How do you cover a greasy patch of protein that has charged residues around its rim? That is the problem posed by this site on a winged helix-turn-helix domain-containing protein from Microbacterium. Its helices display leucine, phenylalanine and methionine close to arginine and glutamate, and burying a charge without a partner is costly.

The target sequence: MPRKSPTPALSGAAATAHRAIQNEARLGILHFLLRAGTATRADIAAGTGLTVSTALVALRDLEQAGYLTTNVEGDRAGRRVEYSIDRQRVTADLFDFMGWLLG

The starting design, a 94-residue minibinder: GKKKKKKFSKKEMKKYAKKFKKFLKKFKKKLEKKGGSDSSVMFSKDILKIFIYIFFDEFGIDEDLLEEAERLLDEDPDRFLEVMLELLSEMAKQ

The predicted pose of the binder on its target:
Amino acid sequence: MPRKSPTPALSGAAATAHRAIQNEARLGILHFLLRAGTATRADIAAGTGLTVSTALVALRDLEQAGYLTTNVEGDRAGRRVEYSIDRQRVTADLFDFMGWLLG
Amino acid sequence: GKKKKKKFSKKEMKKYAKKFKKFLKKFKKKLEKKGGSDSSVMFSKDILKIFIYIFFDEFGIDEDLLEEAERLLDEDPDRFLEVMLELLSEMAKQ
């Protein structure tokens, strides 16, 4: 007999959060930035122990998910880009994901 | 220094405190069923540390208490749950 009332499929904001945080690098960056407030990519790599290339990819993925903001809009060439966390977005999406994960 | 972060209204924080309390009770059940070495339990702990930071920072709770809560989650999760559930119940009353 099939199980009664299976866990709902991962979708929407919970799926976005899961994809954005499903590995140690992305969680490490979020944890670091929450404590640092704002930081450059180099600071993030140094603080998390990630390679520059790994940090770059993880930051892009987190930013595309809507979890990061920067001090630069538009062209970043020649600019000192600093990253910060969008706390409201991260908190809301992680609660949706945790509801799925622990449900 | 100065902290510029009115991230959540008091109404929002009460709502999230209730959700966090429910998640902690579910985490306790999973920990009891699967044990502390289960990969899902360990991943949940990493996410819980993010939530602990956000809540403690939003409510201005002392950094020493934040560090103790994170240590308890790793070293004495039953005590962690007892302390956190009581704290979140107080927040929900506000």

All structures and binding effects here are predictions, and experiments might show something different. Each mutant is compared with the working design, the best so far, beginning with the starting sequence.

What does Ile47Met do in the binder's second helix?

Result: Computed binding goes down. Ile47 nestles against the target's Ile21, Phe97 and Met98, and with methionine the binder cannot be placed reliably. Both side chains are hydrophobic, so isoleucine's compact, branched shape may be what matters.

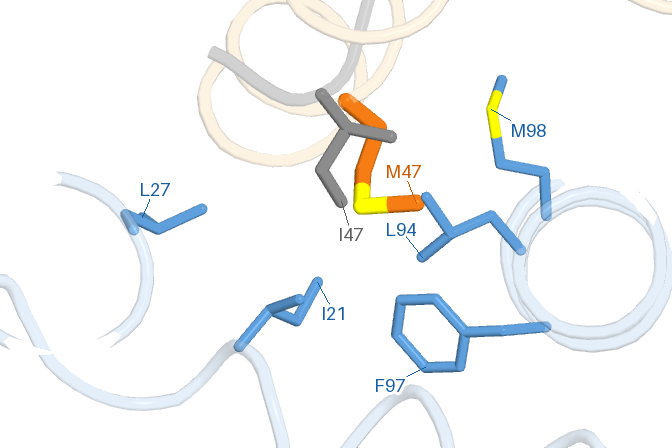
Ile47Met, with the old side chain in gray, the new one in orange, and target residues including Ile21, Phe97 and Met98 in blue. Throughout, dashed lines are the polar contacts of just the one model drawn; a bond that most other predictions lack is treated as absent in the text.

What about Tyr16His + Phe51Val, in the first and second helices?

Result: Predicted binding is about the same. His16 keeps the target's Thr91 but loses Phe95, while Val51 keeps the target's Leu94 and Phe95 but loses Met98. New packing by the binder's Ile47 and Ile50 may compensate. Neither mutation is kept.

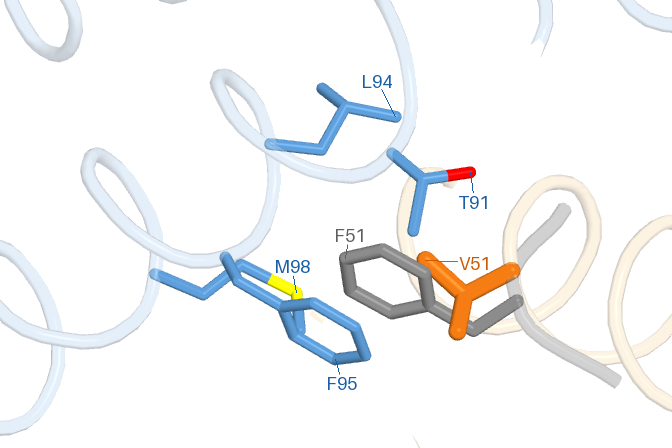
Phe51Val beside target Thr91, Leu94, Phe95 and Met98.

How does Ile54Glu fare in the second helix?

Result: It is predicted to weaken binding. Ile54 rests on the target's Leu34, and the mutant has no dependable binding position. A carboxylate is probably a poor neighbor for that leucine.

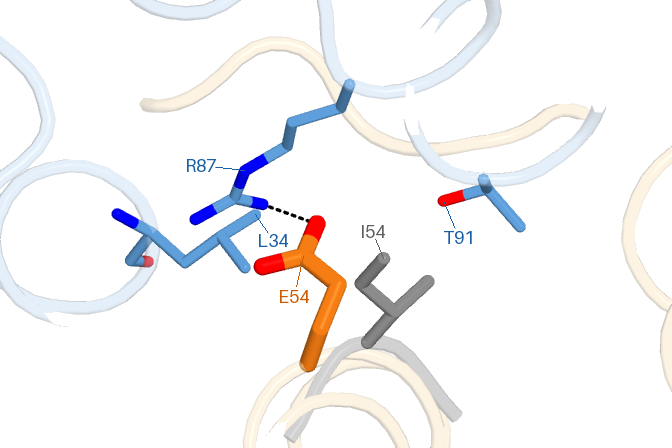
Ile54Glu with target Leu34, Arg87 and Thr91.

And Lys30His + Ile54Val, in the first and second helices?

Result: The pair comes out behind in the prediction. Lys30 hydrogen-bonds to the backbone of target Leu101 and lies against Leu102, while Ile54 covers target Leu34. The mutant's placement is uncertain, and either change could be responsible.

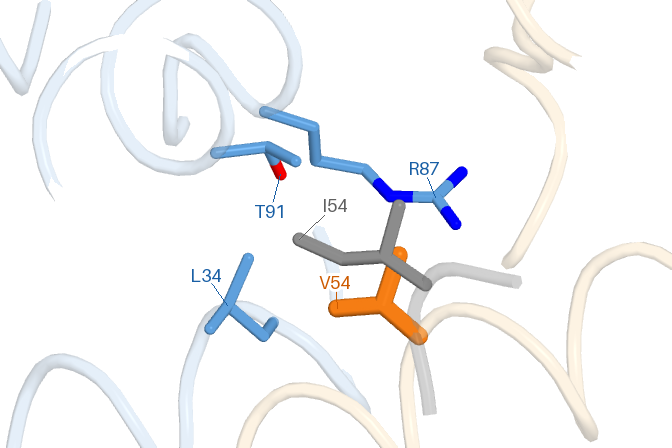
Ile54Val with target Leu34, Arg87 and Thr91.

What happens with Leu66Phe, in the third helix?

Result: Computed binding holds level. Leucine only grazes the target's Arg35, and phenylalanine only grazes its His31, suggesting a peripheral position. Leucine stays.

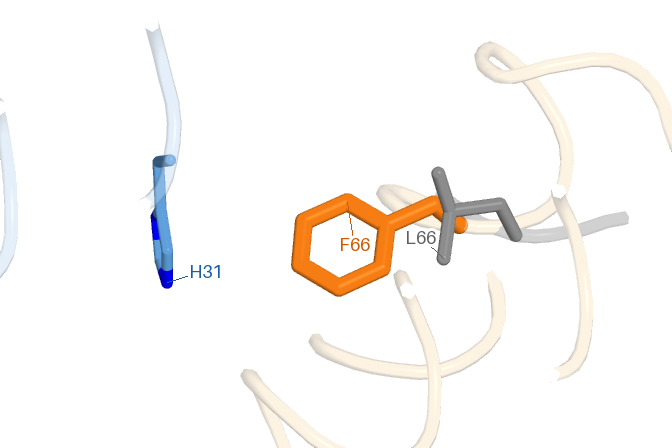
Leu66Phe near target His31, with the old binder laid onto the new pose.

What comes of Lys19Arg + Asp46Lys, in the first and second helices?

Result: The prediction is roughly a tie. Asp46 hardly reaches target Leu27, whereas Lys46 leans on it and forms a salt bridge with target Glu24. However, the binder shifts: its residue 19 moves from target Phe95 to Gly99, and its Phe8, Tyr16 and Phe20 lose contacts as others form. Gains and losses may cancel, and the pair is not kept.

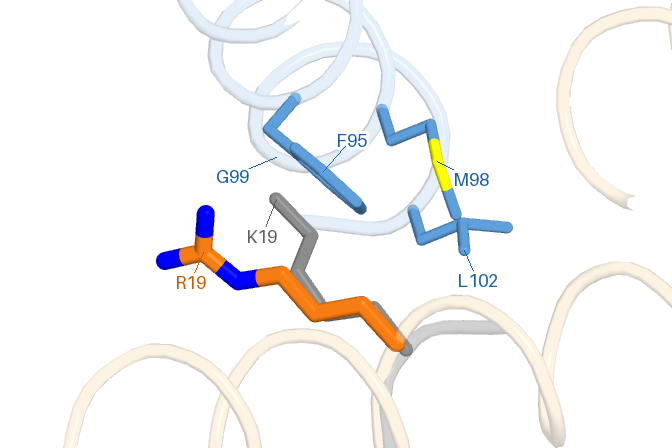
Lys19Arg near target Phe95 and Gly99, with the old binder laid onto the new pose.

How does Phe8Ala play out in the binder's opening loop?

Result: The modelled interface deteriorates. Phe8 lies across the target's Arg87, Gln88 and Thr91, and no clear docking emerges with alanine. Even polar residues offer carbon surface to a ring, and a methyl group likely covers too little of it.

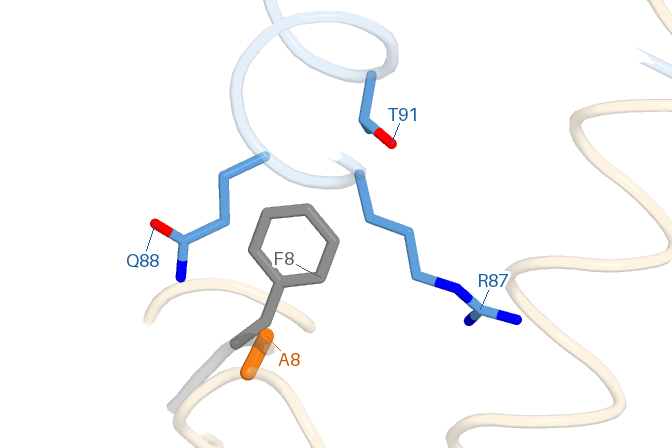
Phe8Ala laid onto the earlier pose, beside target Arg87, Gln88 and Thr91.

What about Glu58Met + Glu70Phe, in the second and third helices?

Result: This is computed to be unfavorable. Glu58 pairs with target Arg87 and Glu70 with target Arg35. Neither replacement can form a salt bridge, which may explain why the mutant lacks a convincing bound arrangement.

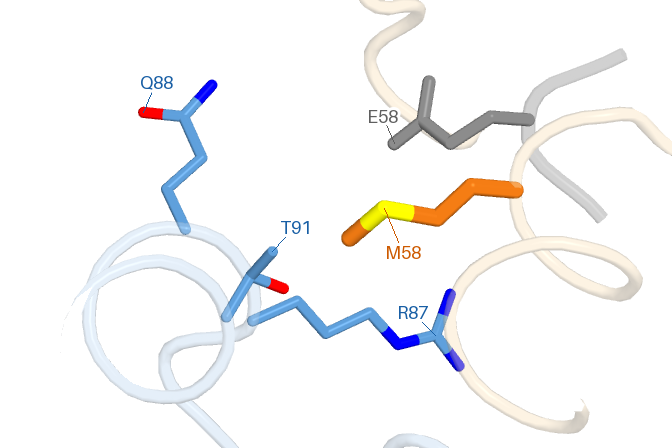
Glu58Met with target Arg87, Gln88 and Thr91.

What does Glu63Asp do in the third helix?

Result: Predicted binding is essentially unchanged. Glu63 just brushes the target's Arg35, and the shorter aspartate makes no lasting contact, so little seems to be at stake. Glutamate stays.

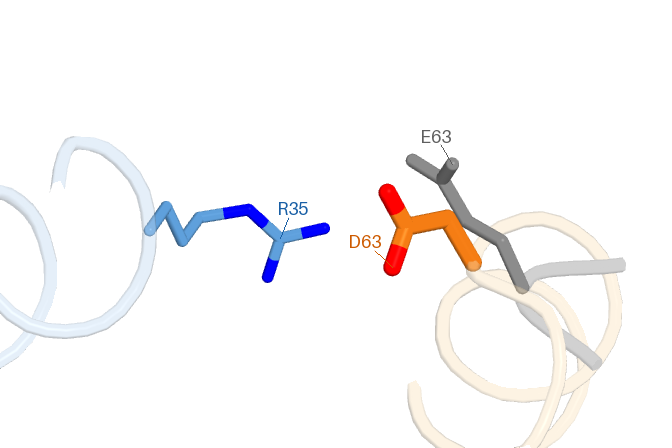
Glu63Asp near target Arg35.

How does Phe20Arg + Asp57Ala fare, in the first and second helices?

Result: Computed binding goes down. The binder gives up a ring against target Phe95 and a salt bridge to target Arg87, and its position becomes doubtful. Either loss could be the cause.

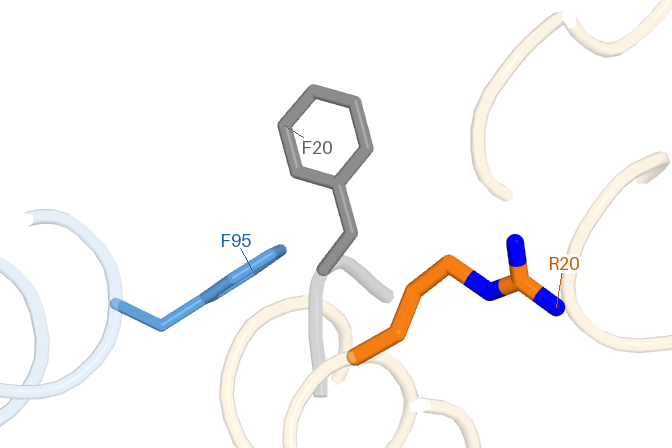
Phe20Arg laid onto the earlier pose, beside target Phe95.

And Phe27Leu + Leu48Lys, in the same helices?

Result: The mutant is predicted to bind more weakly. Phe27 only skims target Leu102, while Leu48 sits against target Met98. A charge beside that methionine is a plausible culprit, but the mutations come together and yield no trustworthy complex to inspect.

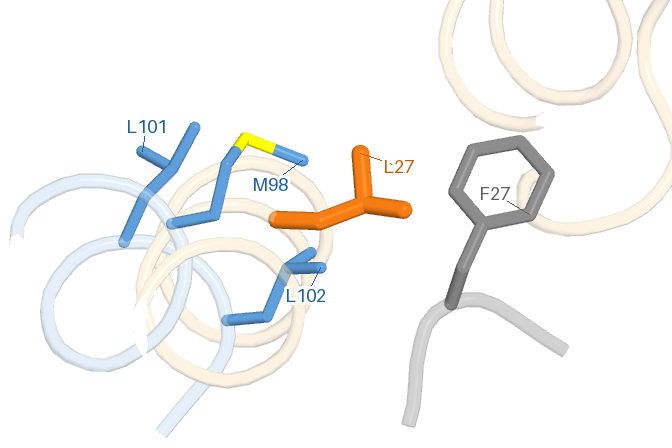
Phe27Leu laid onto the earlier pose, near target Met98, Leu101 and Leu102.

What happens with Phe8Tyr + Ile47Trp, in the opening loop and second helix?

Result: It comes out behind in the prediction. Tyrosine adds a hydroxyl to the ring beside target Arg87, Gln88 and Thr91, and tryptophan adds bulk where isoleucine meets target Ile21, Phe97 and Met98. Crowding could explain the unsettled docking, though the hydroxyl may also contribute.

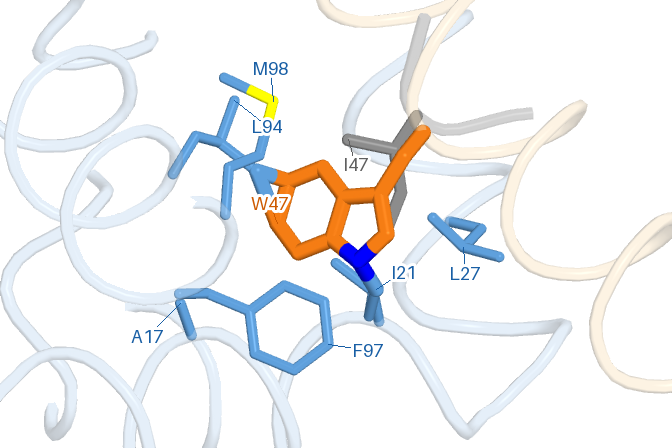
Ile47Trp among target residues including Ile21, Phe97 and Met98.

What about Glu70Ile, in the third helix?

Result: Computed binding stays about level. The salt bridge to target Arg35 disappears, and isoleucine finds no steady partner. That bridge seems dispensable, which casts suspicion on Glu58Met in the earlier pair, although phenylalanine at binder position 70 might behave differently. The working design is still the starting sequence.

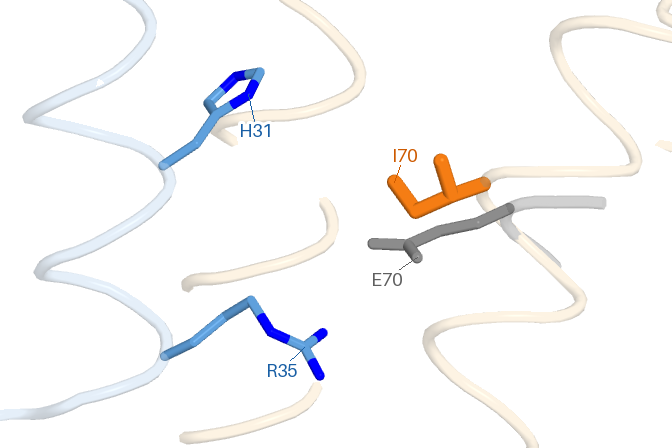
Glu70Ile near target His31 and Arg35.

How does Phe43Met fare in the second helix?

Result: Computed binding goes up sharply. Phenylalanine contacts the target's Ile21, Leu27 and Phe97; methionine keeps Phe97 and reaches His18 and Leu101 instead. The binder's Ile47 also gains target Leu94, although its Lys30 loses the hydrogen bond to the target backbone. A flexible chain may follow this surface better than a rigid ring. Phe43Met enters the working design.

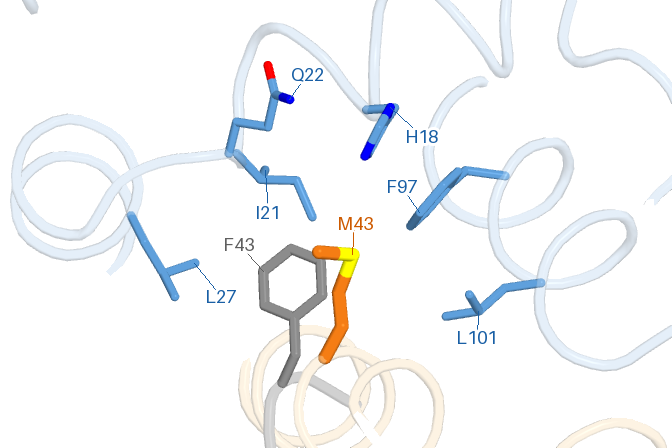
Phe43Met among target His18, Ile21, Leu27, Phe97 and Leu101.

What does Tyr53Ile do, farther along that helix?

Result: The modelled interface improves. Tyrosine touches target Leu34 and Arg35 and hydrogen-bonds to the Leu34 backbone, while isoleucine retains just the packing against Leu34. Meanwhile the binder's Lys49, Phe51 and Phe55 gain contact with target His31, Thr91 and Phe95, respectively. The smaller side chain perhaps lets the helix seat more closely. Tyr53Ile is carried forward.

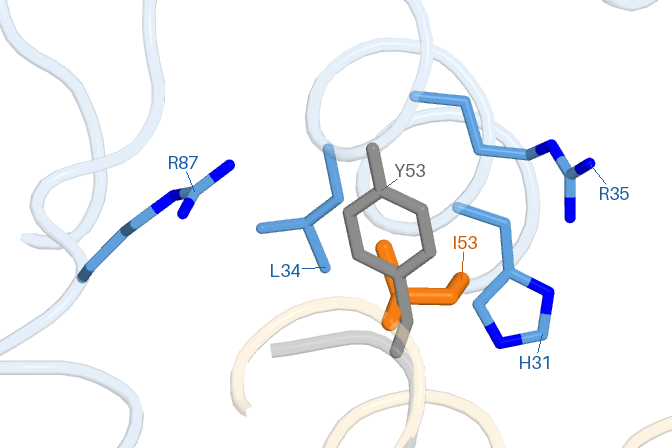
Tyr53Ile beside target His31, Leu34 and Arg35.

What comes of Phe20Trp + Glu58Arg, in the first and second helices?

Result: The pair is computed to be unfavorable. Trp20 presses against target Phe95, which Phe20 only brushes in the working design. But Arg58 loses the salt bridge to target Arg87, and the binder's Lys49 and Asp57 lose packing. Swapping an acid for a positive charge near an arginine is the likelier problem, though it is not tested alone.

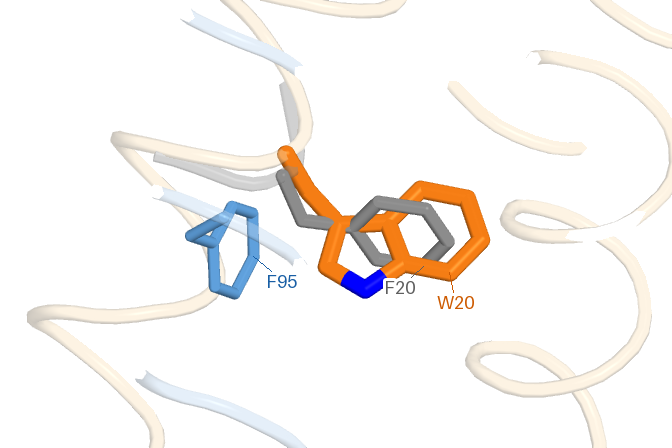
Phe20Trp beside target Phe95.

And Phe8His, in the opening loop?

Result: It is predicted to weaken binding. Histidine holds on to target Gln88 and Thr91 but loses Arg87, and contacts reshuffle elsewhere. Together with the alanine mutant, this suggests that the larger, nonpolar ring suits the spot. Phenylalanine stays.

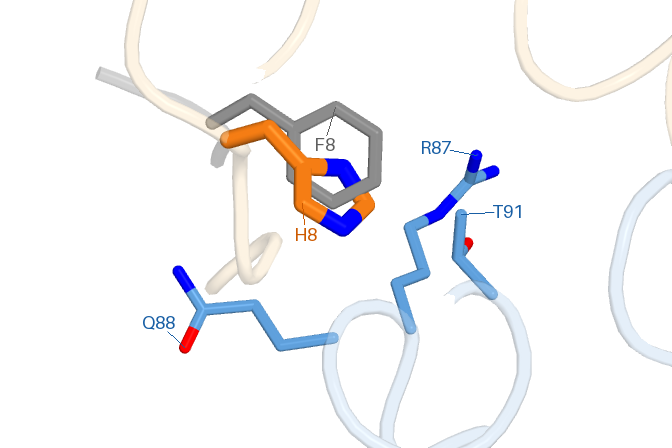
Phe8His with target Arg87, Gln88 and Thr91.

What about Glu12Val + Asp46Arg, in the first and second helices?

Result: This mutant comes out ahead in the prediction. Val12 gives up glutamate's hydrogen bond to target Gln88, and the binder's Phe8 slips off target Thr91. Arg46 keeps aspartate's contact with target Leu27 while adding a salt bridge to Glu24 and a hydrogen bond to the Ile21 backbone, both on the target. Arginine's long reach and multiple hydrogen-bond donors could explain the gain, but valine's share is unknown, and the earlier mutant containing Lys46 only ties. Both mutations join the working design.

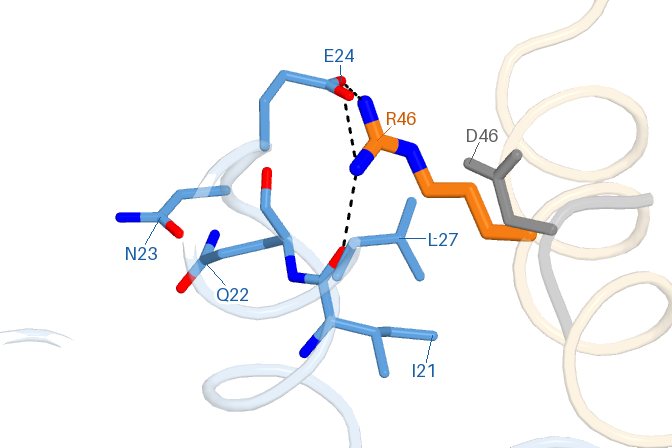
Asp46Arg beside target Ile21, Glu24 and Leu27.

How does Lys26His fare in the first helix?

Result: Computed binding goes down. Both side chains lie against target Leu102, so the contacts do not explain the difference. Lysine stays.

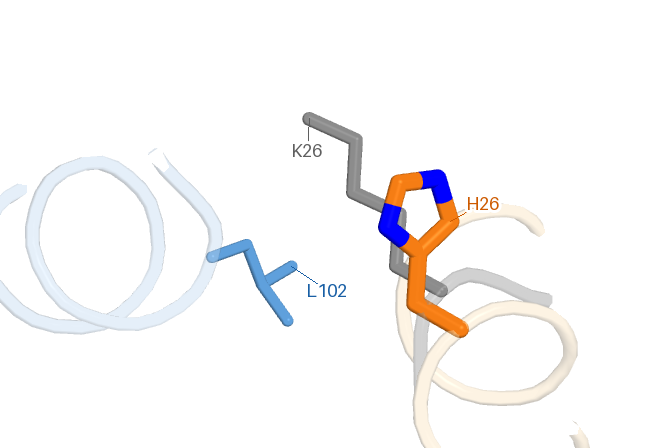
Lys26His beside target Leu102.

The best design overall carries Glu12Val + Phe43Met + Asp46Arg + Tyr53Ile. It comes out far ahead of the start in the prediction, with a confidently modelled interface.

Its sequence: GKKKKKKFSKKVMKKYAKKFKKFLKKFKKKLEKKGGSDSSVMMSKRILKIFIIIFFDEFGIDEDLLEEAERLLDEDPDRFLEVMLELLSEMAKQ

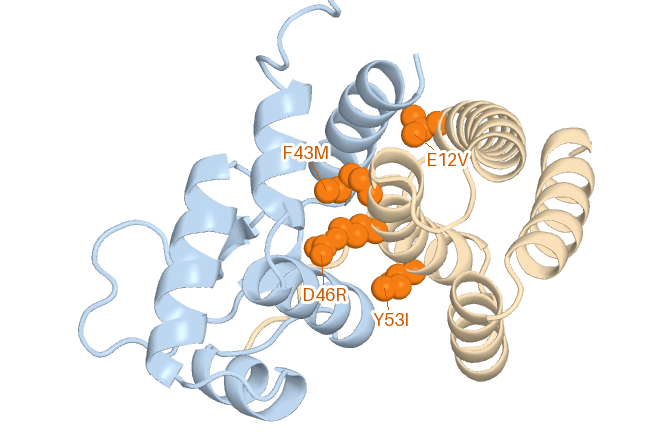
The final complex, with the target in pale blue, the binder in pale orange and the mutated side chains as orange spheres.

So what does this target want? The predictions favor a hydrophobic face on the binder's second helix, with shape chosen position by position. Flexible Met43 meets target Ile21, Phe97 and Leu101, branched Ile47 meets target Ile21, Leu94, Phe97 and Met98, and Ile53 and Ile54 cover target Leu34. Binder aromatics surround target Phe95, though Tyr16 and Phe51 tolerate being made smaller together.

At the rim, the predictions favor Phe8 and the acids Asp57 and Glu58 around target Arg87, and Arg46 facing target Glu24, although the evidence for these charges comes from paired mutations. The third helix is indifferent to the single changes tried. The changes to avoid, as modelled, are shrinking Phe8, replacing Ile47, putting histidine at binder position 26, and placing a charge on the binder's hydrophobic face, at position 54 and probably at 20 and 48 too.